# Designing a nanobody against a DUF1488 domain protein

The target is a DUF1488 domain-containing protein from Nitrosomonadales.

Target sequence: MNHHRVKRNEFRLGDGAAVSIEYWTDPKTVCVAAFGTDGHQISLAVYQASVDSADAFNPQIQEALIDSLANALEYDLINHPEIHVRKR

Starting nanobody, numbered sequentially from its first residue: EVQLVESGGGLVQPGGSLRLSCAASGVGFRVVFVGWFRQAPGKGREFVATHTNSPTGDRTNYADSVKGRFTISRDNAGNSVYLQMNSLRAEDTAVYYCLFLNQTSSPYVDVKLYWGQGTQVTVSS

Modelled complex:
């Protein structure tokens, strides 16, 4: 499986750490996670959406899924880092 | 089980206005995305407007064809979403669908996509 992550957004956590929100896709799934500058995943979870309909995979729907998951993950990392950011 | 009910469609003259509503029931941990899509006869579903949370507030996106004319909004509880459509044109004629992404748990997210049944908007003289 190709793990070509595509950068979607960048921001800094409250402690100043730089974070990249990145996505990748499988045939039935859109996945989003957050990574540090060293390329290691810093979000505890991978946010993903699976869909029941082929219409949900058209390019406009896929873009909406990516945007929605990326925004939700960013929100959670900023507002609830104690449960969404990996401990070191 | 999530159920979505669209309402507010109808027949309107060019230049008129309509307000669409979408009410959700049975939502789980939270709704992470709401949107409006439309489908004209013989075409695929087209993005119209979306609303997502962001760290600094809500983010909205619009298709270029509706920007400045349509406004998406959401109630404080987040279970109803609206589409205010102004300056309607014949090319806005379509069935309008609302779309929800519902997150079932945290911190692991496996969201499910839900579509409404659609509400017809017809813009004609």
């Amino acid at each position: 499986m190709n793990h070509h992550r595509v950068k979607r957004n960048e921001f800094r956590l409250g402690d100043g750490a730089a974070v990249s929100i990145e996505y990748w896709t499988d045939p039935k799934t859109v996945c989003v996670a957050a990574f540090g500058t060293d390329g290691h995943q810093i979000s505890l979870a991978v946010y993903q959406a699976s869909v029941d309909s082929a219409d949900a995979f058209n390019p406009q729907i896929q873009e909406a899924l990516i945007d929605s998951l990326a925004n939700a993950l960013e929100y959670d990392l900023i507002n609830h880092p104690e449960i969404h950011v990996r401990k070191r | 089980e999530v159920q979505l009910v669209e309402s507010g469609g109808g027949l309107v003259q060019p230049g008129g206005s309509l307000r669409l509503s979408c009410a959700a029931s049975g939502v789980g941990f939270r709704v992470v995305f709401v949107g409006w899509f439309r489908q004209a006869p013989g075409k695929g579903r087209e993005f119209v407007a979306t609303h997502t949370n962001s760290p600094t507030g809500d983010r909205t996106n619009y298709a270029d064809s509706v920007k400045g004319r349509f406004t998406i909004s959401r109630d404080n509880a987040g279970n109803s979403v609206y589409l205010q459509m102004n300056s309607l044109r014949a090319e806005d004629t379509a069935v309008y669908y609302c779309l929800f992404l519902n997150q079932t748990s945290s911190p692991y997210v496996d969201v499910k996509l839900y579509w409404g049944q659609g509400t017809q908007v017809t813009v004609s003289s």

No experimental measurements went into what follows: the structures and the effects on binding are all computational predictions.

## Where CDR2 and CDR3 meet the target

Q: Is binding impaired by three simultaneous substitutions, serine 54 to isoleucine, valine 109 to glycine and lysine 112 to aspartate? In the starting design, Ser54 in CDR2 makes only slight contact with the target's Tyr75. Val109 in CDR3 lies against the target's Tyr47 and pairs backbone to backbone with Gln48 on the same strand. Lys112, also in CDR3, has no steady contact.

A: Not at all; it is predicted to improve, and this mutant becomes the reference. Ile54 now packs against the target's Asn71, while Gly109 keeps only light contact with Ala45, Tyr47 and Gln48. Asp112 still touches nothing steadily, and the binder's Pro55 loses its contact with Ile78. The greasier, larger side chain at 54 may help, but with three changes made together none can be given the credit.

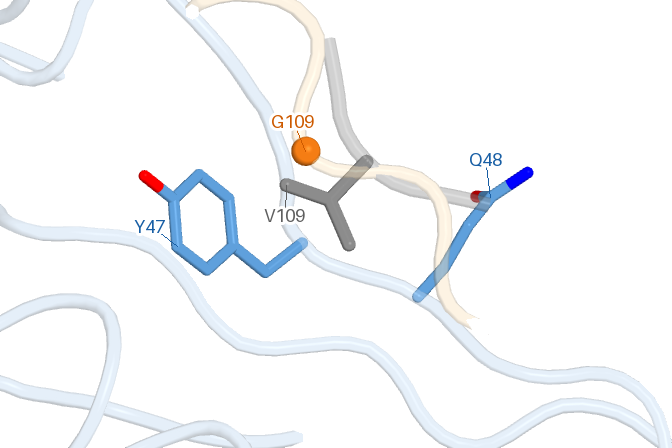
Valine 109 to glycine, with the old side chain in gray, the new residue in orange and the target's Tyr47 and Gln48 in blue. Each close-up shows one of several predicted models, with close polar atoms joined by dashes; the text counts only contacts that most of the models share.

Q: Predict the direction in which proline 55 to glycine, together with proline 107 to leucine, shifts affinity for the target. Pro55 in CDR2 packs on the target's Tyr75, on a helix. Pro107 in CDR3 only grazes Ala45.

A: Upward; affinity likely rises, and the double mutant is the new reference. The substituted residues themselves gain little: Gly55 has only slight contact with Tyr75, and Leu107 lightly meets Ala45 and Ile83. The clearer gains are next door, where Ile54 now packs on the target's Ala72 and Gly109 regains backbone pairing with Gln48. Small shifts in the loops could account for this, but the contacts do not show which substitution matters.

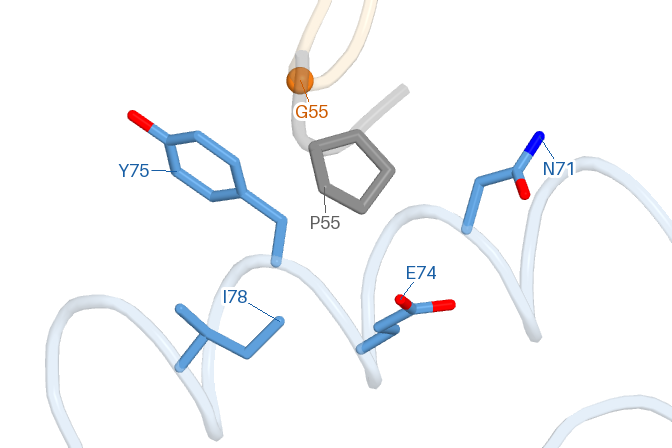
Proline 55 to glycine, shown with the target's Asn71, Glu74, Tyr75 and Ile78.

## Position 111 in CDR3

Q: Should the valine 111 to phenylalanine mutant be considered a downgrade from the reference? Val111 packs on the target's Ala49 and Leu69, and its backbone pairs with that of Gln48.

A: No, an upgrade by prediction, and it is carried forward. Phe111 keeps the backbone pairing and the contact with Leu69. It trades Ala49 for Tyr47. A likely reason is size: the larger aromatic ring can cover more of the nonpolar surface here.

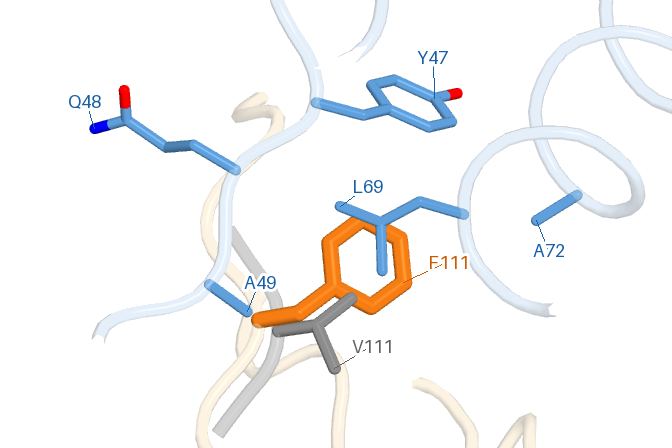
Valine 111 to phenylalanine, shown with the target's Tyr47, Gln48, Ala49, Leu69 and Ala72.

Q: Is binding impaired by phenylalanine 111 to leucine? The phenylalanine sits against the target's Tyr47 and Leu69, with its backbone paired to Gln48.

A: Yes, the model expects weaker binding, and the reference stays as it was. Leu111 holds on to Leu69 and the backbone pairing but loses Tyr47. Leucine is still nonpolar, so the probable shortfall is its smaller, non-aromatic side chain.

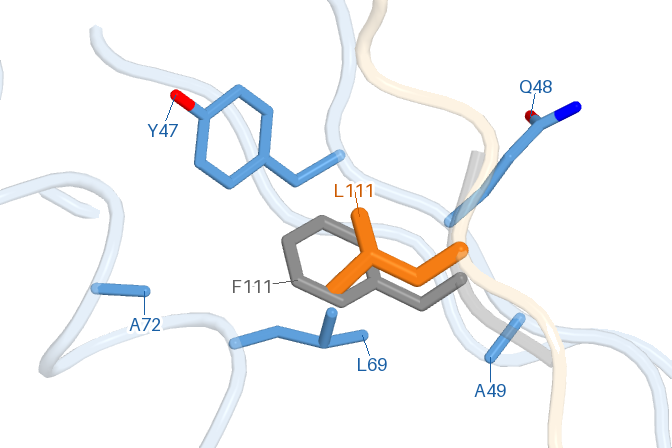
Phenylalanine 111 to leucine, shown with the target's Tyr47, Gln48, Ala49, Leu69 and Ala72.

Q: Predict the direction in which phenylalanine 111 to tyrosine shifts affinity. The ring being replaced contacts the target's Tyr47 and Leu69, and the substitution adds a single hydroxyl group to it.

A: Downward; affinity likely drops, so the phenylalanine remains. The contacts do not explain this, since Tyr111 keeps every one of them and adds Ala49. One possibility is that the polar hydroxyl is poorly satisfied in mostly nonpolar surroundings.

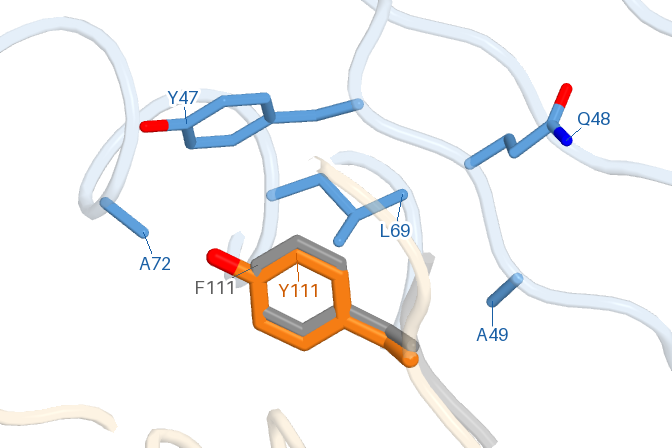
Phenylalanine 111 to tyrosine, shown with the target's Tyr47, Gln48, Ala49, Leu69 and Ala72.

## Arginine 30 in CDR1

Q: Should the arginine 30 to valine mutant count as a downgrade from the reference? Arg30 forms a salt bridge with the target's Asp76, on a helix.

A: Yes, a large downgrade in the predictions, and it is not kept. Val30 has no steady contact with the target, and although Ile54 now packs on Asn71, that does not make up the difference. The simplest inference is that an uncharged side chain leaves Asp76 without its positive partner.

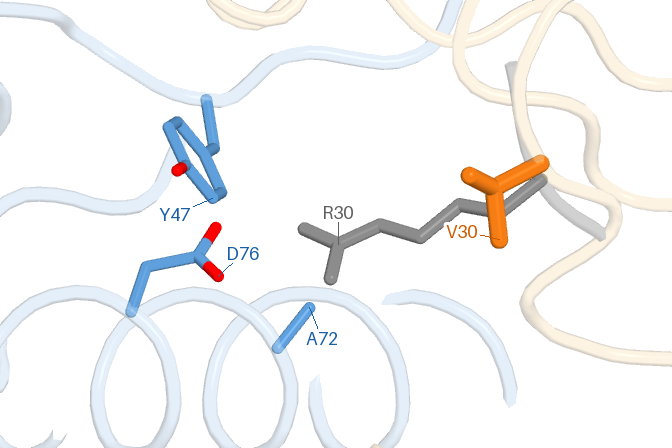
Arginine 30 to valine, shown with the target's Tyr47, Ala72 and Asp76.

## The CDR3 turn and its surroundings

Q: Is binding impaired by glycine 109 to glutamine? Gly109 has no side chain to offer, and its steady contact is backbone pairing with the target's Gln48.

A: Yes, it is predicted to weaken, and the glycine stays. Gln109 retains the pairing and also packs on Ala45, so the contact list alone would suggest a gain. Perhaps a long polar side chain costs more in this spot than its one new contact returns.

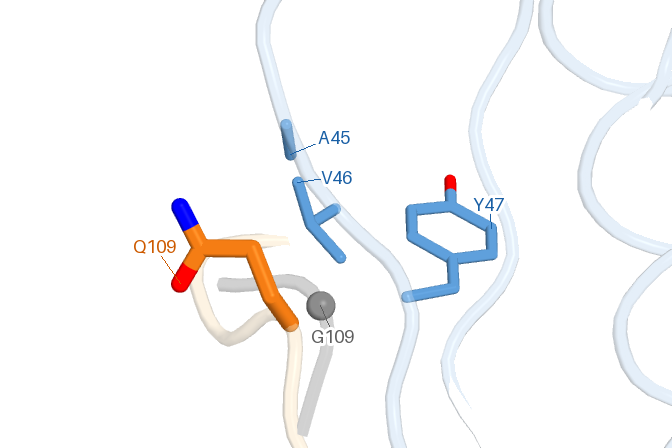
Glycine 109 to glutamine, shown with the target's Ala45, Val46 and Tyr47.

Q: Predict the direction in which glycine 109 to isoleucine shifts affinity. This puts a branched, nonpolar side chain where the reference has only backbone, paired with the target's Gln48.

A: Steeply downward; affinity likely falls a long way, and the reference is unchanged. Ile109 packs on the target's Ala45, Val46 and Tyr47 and keeps the backbone pairing. More contact accompanies a much worse prediction, so the cost must lie elsewhere, possibly in crowding or in the loss of glycine's flexibility.

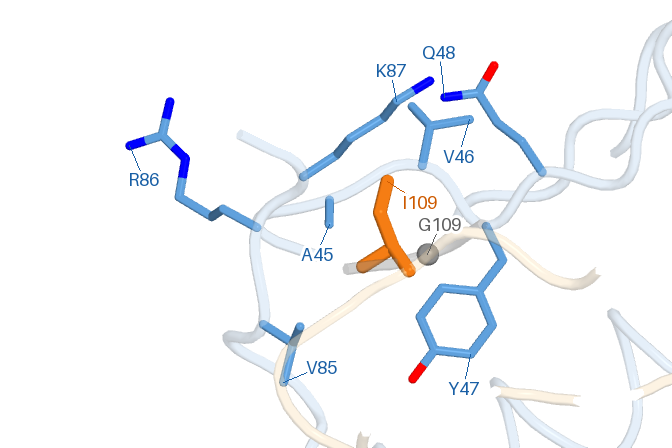
Glycine 109 to isoleucine, shown with the target's Ala45, Val46, Tyr47, Gln48, Val85, Arg86 and Lys87.

Q: Should the double mutant arginine 59 to histidine, leucine 113 to phenylalanine be considered a downgrade? Arg59 in CDR2 forms a salt bridge with the target's Asp67. Leu113 in CDR3 packs on Leu65, on the same helix.

A: Yes, a downgrade as modelled, and neither substitution is kept. His59 has no steady contact, while Phe113 reaches Val51 and Ile61 as well as Leu65. Elsewhere, the binder's Phe33 loses Ser68 and its Phe37 loses Gln60. The lost salt bridge is a plausible cause, as histidine is mostly uncharged at neutral pH, but the pair does not separate the two effects.

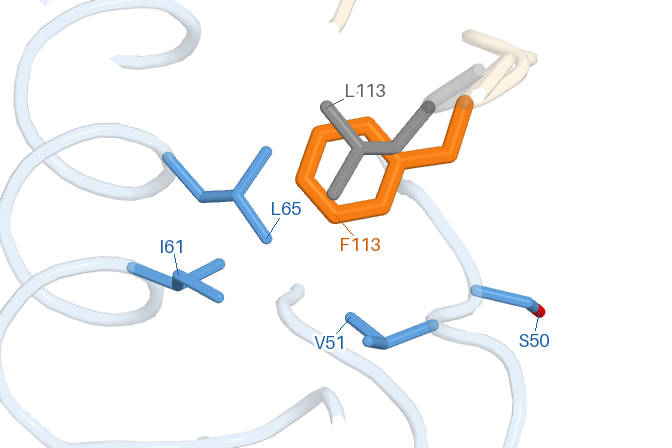
Leucine 113 to phenylalanine, shown with the target's Ser50, Val51, Ile61 and Leu65.

## From CDR1 across to CDR3

Q: Is binding impaired by phenylalanine 33 to tryptophan? Phe33, in CDR1, packs on the target's Ala64 and Ser68, neighbors on one face of a helix.

A: No, it is predicted to be preserved, at about the same level, and the reference keeps its phenylalanine. Trp33 packs on the same two residues. Exchanging one large aromatic side chain for another seems to change little here.

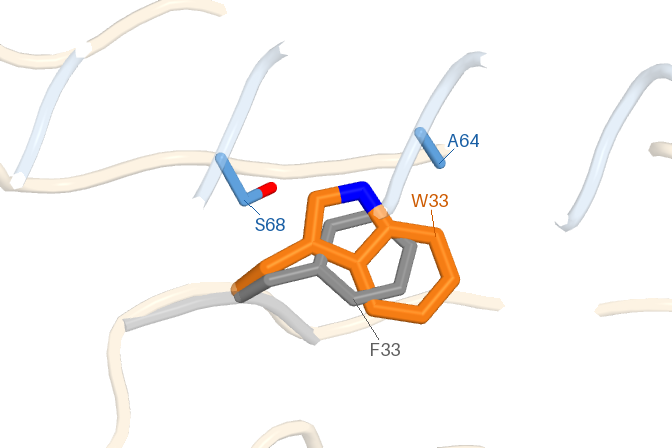
Phenylalanine 33 to tryptophan, shown with the target's Ala64 and Ser68.

Q: Predict the direction in which glycine 109 to methionine shifts affinity. The substitution adds a long, flexible, nonpolar side chain to a residue that otherwise contributes backbone pairing with the target's Gln48.

A: Downward; affinity likely drops, and the glycine remains. Met109 gains packing on Ala45 and Tyr47 without losing the pairing. Those added contacts do not explain the result, though the bulk itself may be unwelcome.

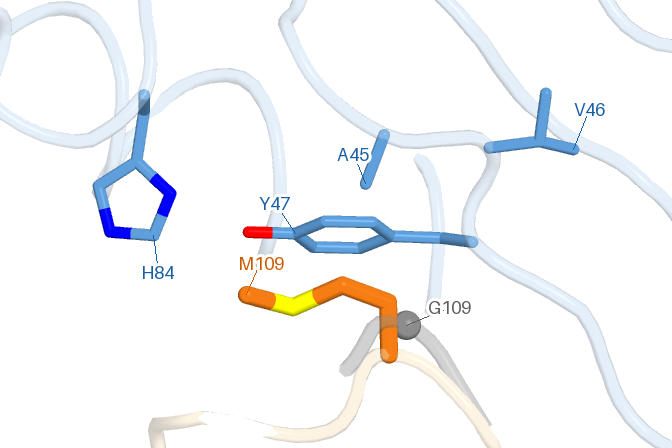
Glycine 109 to methionine, shown with the target's Ala45, Val46, Tyr47 and His84.

Q: Should the phenylalanine 111 to glycine mutant be considered a downgrade from the reference? It removes the whole side chain that packs on the target's Tyr47 and Leu69 and leaves the backbone free to pair with Gln48.

A: Yes, a severe downgrade by prediction, and it is set aside. Gly111 does keep the backbone pairing, and the binder's Arg45 gains a salt bridge with Asp55. Neither compensates, which suggests that the aromatic side chain contributes much of this position's value.

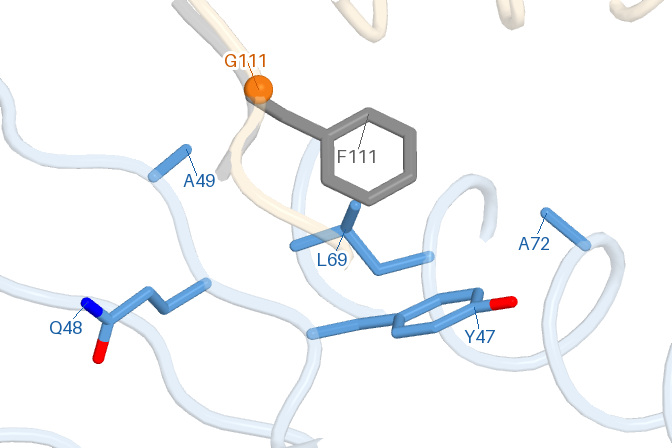
Phenylalanine 111 to glycine, shown with the target's Tyr47, Gln48, Ala49, Leu69 and Ala72.

Q: Is binding impaired by phenylalanine 111 to leucine combined with leucine 113 to valine? Phe111 covers the target's Tyr47 and Leu69, while Leu113 packs on Leu65.

A: Yes, impaired according to the model, and the reference stands. Leu111 still reaches Tyr47 and Leu69, Val113 still packs on Leu65, and Arg45 gains a salt bridge with Asp55. The contacts therefore fail to explain the drop. It does agree with the result for leucine 111 alone, where a smaller side chain also fares worse.

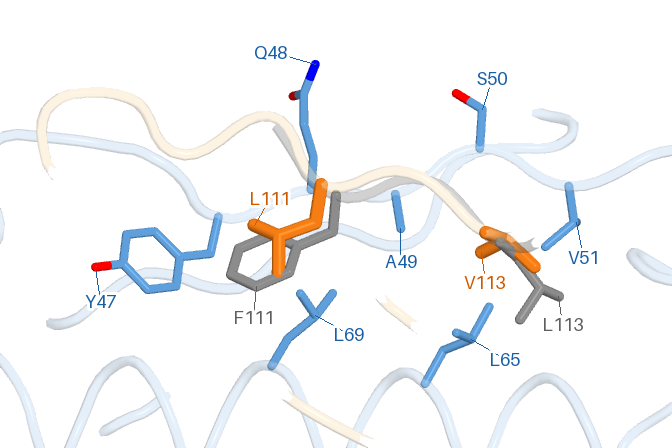
Phenylalanine 111 to leucine with leucine 113 to valine, shown with the target's Tyr47, Gln48, Ala49, Ser50, Val51, Leu65 and Leu69.

## CDR1 and CDR2 along the helices

Q: Predict the direction in which phenylalanine 33 to glutamine shifts affinity. An aromatic side chain packed on the target's Ala64 and Ser68 gives way to a polar one.

A: Upward; affinity likely rises, and Gln33 enters the reference. Its side chain hydrogen-bonds to the backbone of Ala64 while still packing on Ala64 and Ser68. Arg45 also gains a salt bridge with Asp55, and Ile54 packs on Asn71. Glutamine probably suits the site because it can make a polar contact without giving up the packing.

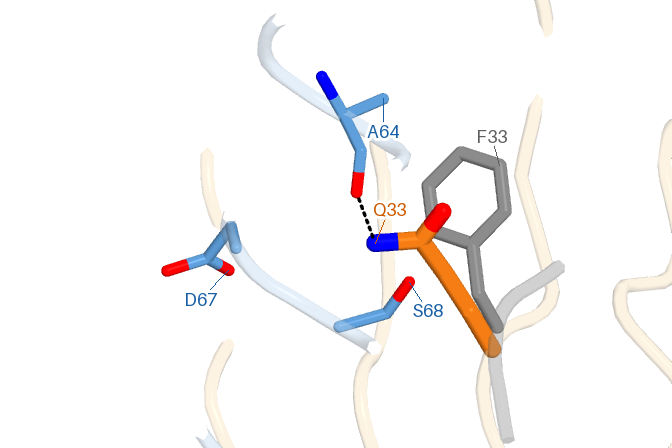
Phenylalanine 33 to glutamine, shown with the target's Ala64, Asp67 and Ser68.

Q: Should the glycine 55 to proline mutant be considered a downgrade from the reference? Gly55 makes only slight contact with the target's Tyr75, and the substitution restores the residue found in the starting design.

A: No, an upgrade in the predictions, and the proline is carried forward. Pro55 packs on the target's Asn71, Glu74 and Tyr75, and Phe111 picks up Ala72. In exchange, Ile54 loses Ala72 and Tyr75, and Arg59 loses a hydrogen bond to Asn71. Proline's rigid, nonpolar ring likely offers a better surface than glycine's bare backbone.

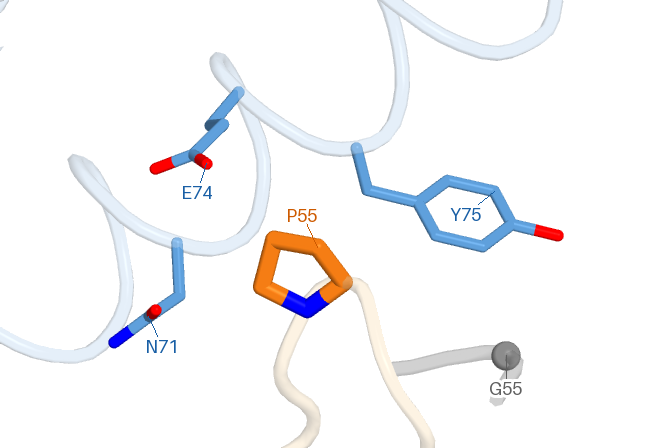
Glycine 55 to proline, with the old binder laid onto the new pose and the target's Asn71, Glu74 and Tyr75 shown.

Q: Is binding impaired by leucine 113 to valine? The leucine packs on the target's Leu65.

A: No, it is expected to hold at about the same level, and the reference keeps leucine. Val113 also packs on Leu65, though Phe111 loses its contact with Ala72. Both side chains are nonpolar and branched, and the small difference in size appears to be tolerated.

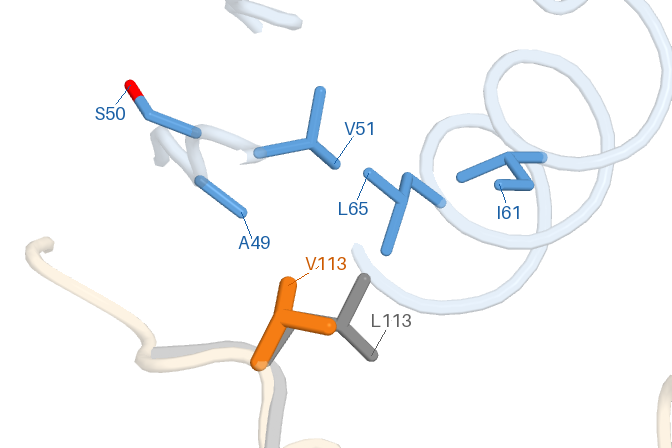
Leucine 113 to valine, shown with the target's Ala49, Ser50, Val51, Ile61 and Leu65.

Q: Predict the direction in which glutamine 33 to threonine shifts affinity. Gln33 hydrogen-bonds through its side chain to the backbone of the target's Ala64 and packs on Ala64 and Ser68.

A: Downward; affinity likely drops, and glutamine stays. Thr33 hydrogen-bonds to Ser68 instead and loses its hold on Ala64. Around it, Val32 gains Ala72, Phe37 gains Ala64 and Pro55 gains Ile78. Against that, Arg45 loses its salt bridge with Asp55, Thr52 loses Ser68 and Pro55 loses Asn71. Threonine is polar too, so its shorter reach is the likelier problem.

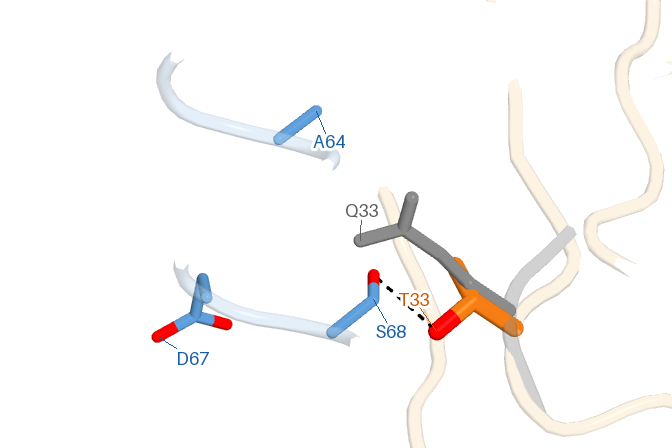
Glutamine 33 to threonine, shown with the target's Ala64, Asp67 and Ser68.

## The final design

The best design overall is the reference that carries Gln33, Ile54, Pro55, Leu107, Gly109, Phe111 and Asp112. It is predicted to be far better than the starting nanobody, with a confidently modelled interface, though whether it really binds is unknown.

Final nanobody: EVQLVESGGGLVQPGGSLRLSCAASGVGFRVVQVGWFRQAPGKGREFVATHTNIPTGDRTNYADSVKGRFTISRDNAGNSVYLQMNSLRAEDTAVYYCLFLNQTSSLYGDFDLYWGQGTQVTVSS

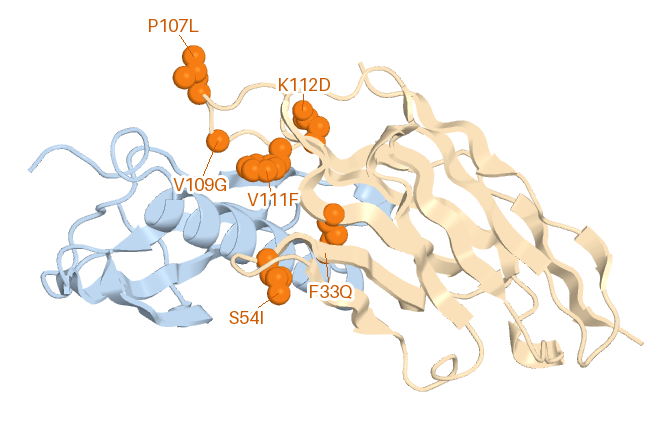
The whole final complex, with the target in pale blue, the binder in pale orange and the side chains that differ from the start as orange spheres.

## What this target wants from a binder

The predictions favor a binder that pairs with the target's strand at Gln48 and lays nonpolar and polar side chains over the neighboring helices. Position 111 is central. It wants phenylalanine: valine, leucine, tyrosine and glycine all fare worse there, so avoid shrinking the side chain or adding a hydroxyl. Position 109 favors glycine over glutamine, methionine and especially isoleucine, even though each of these adds contacts. Its original valine was replaced only as part of a group, so that comparison is less certain.

At position 30, keep a positive charge facing the target's Asp76; valine is the only alternative tried, and it is much worse. Arg59 opposite Asp67 looks valuable for the same reason, but it was changed only alongside position 113. Arg45's salt bridge with Asp55 also appears in some weaker mutants, so it is not sufficient by itself.

Position 33 does best with a side chain that is both polar and long enough to reach Ala64. Glutamine is favored over phenylalanine, tryptophan is about equal to phenylalanine, and threonine falls short of glutamine. Position 55 favors proline over glycine in the later background; the earlier gain with glycine came together with leucine 107, so it does not contradict this. Position 113 accepts leucine or valine against Leu65, while phenylalanine there was never tested alone.

Isoleucine 54, leucine 107 and aspartate 112 all arrived in groups, so their individual value remains open. The broader lesson is that extra contacts are not a reliable guide here: what matters in these predictions is the right size and polarity at each position.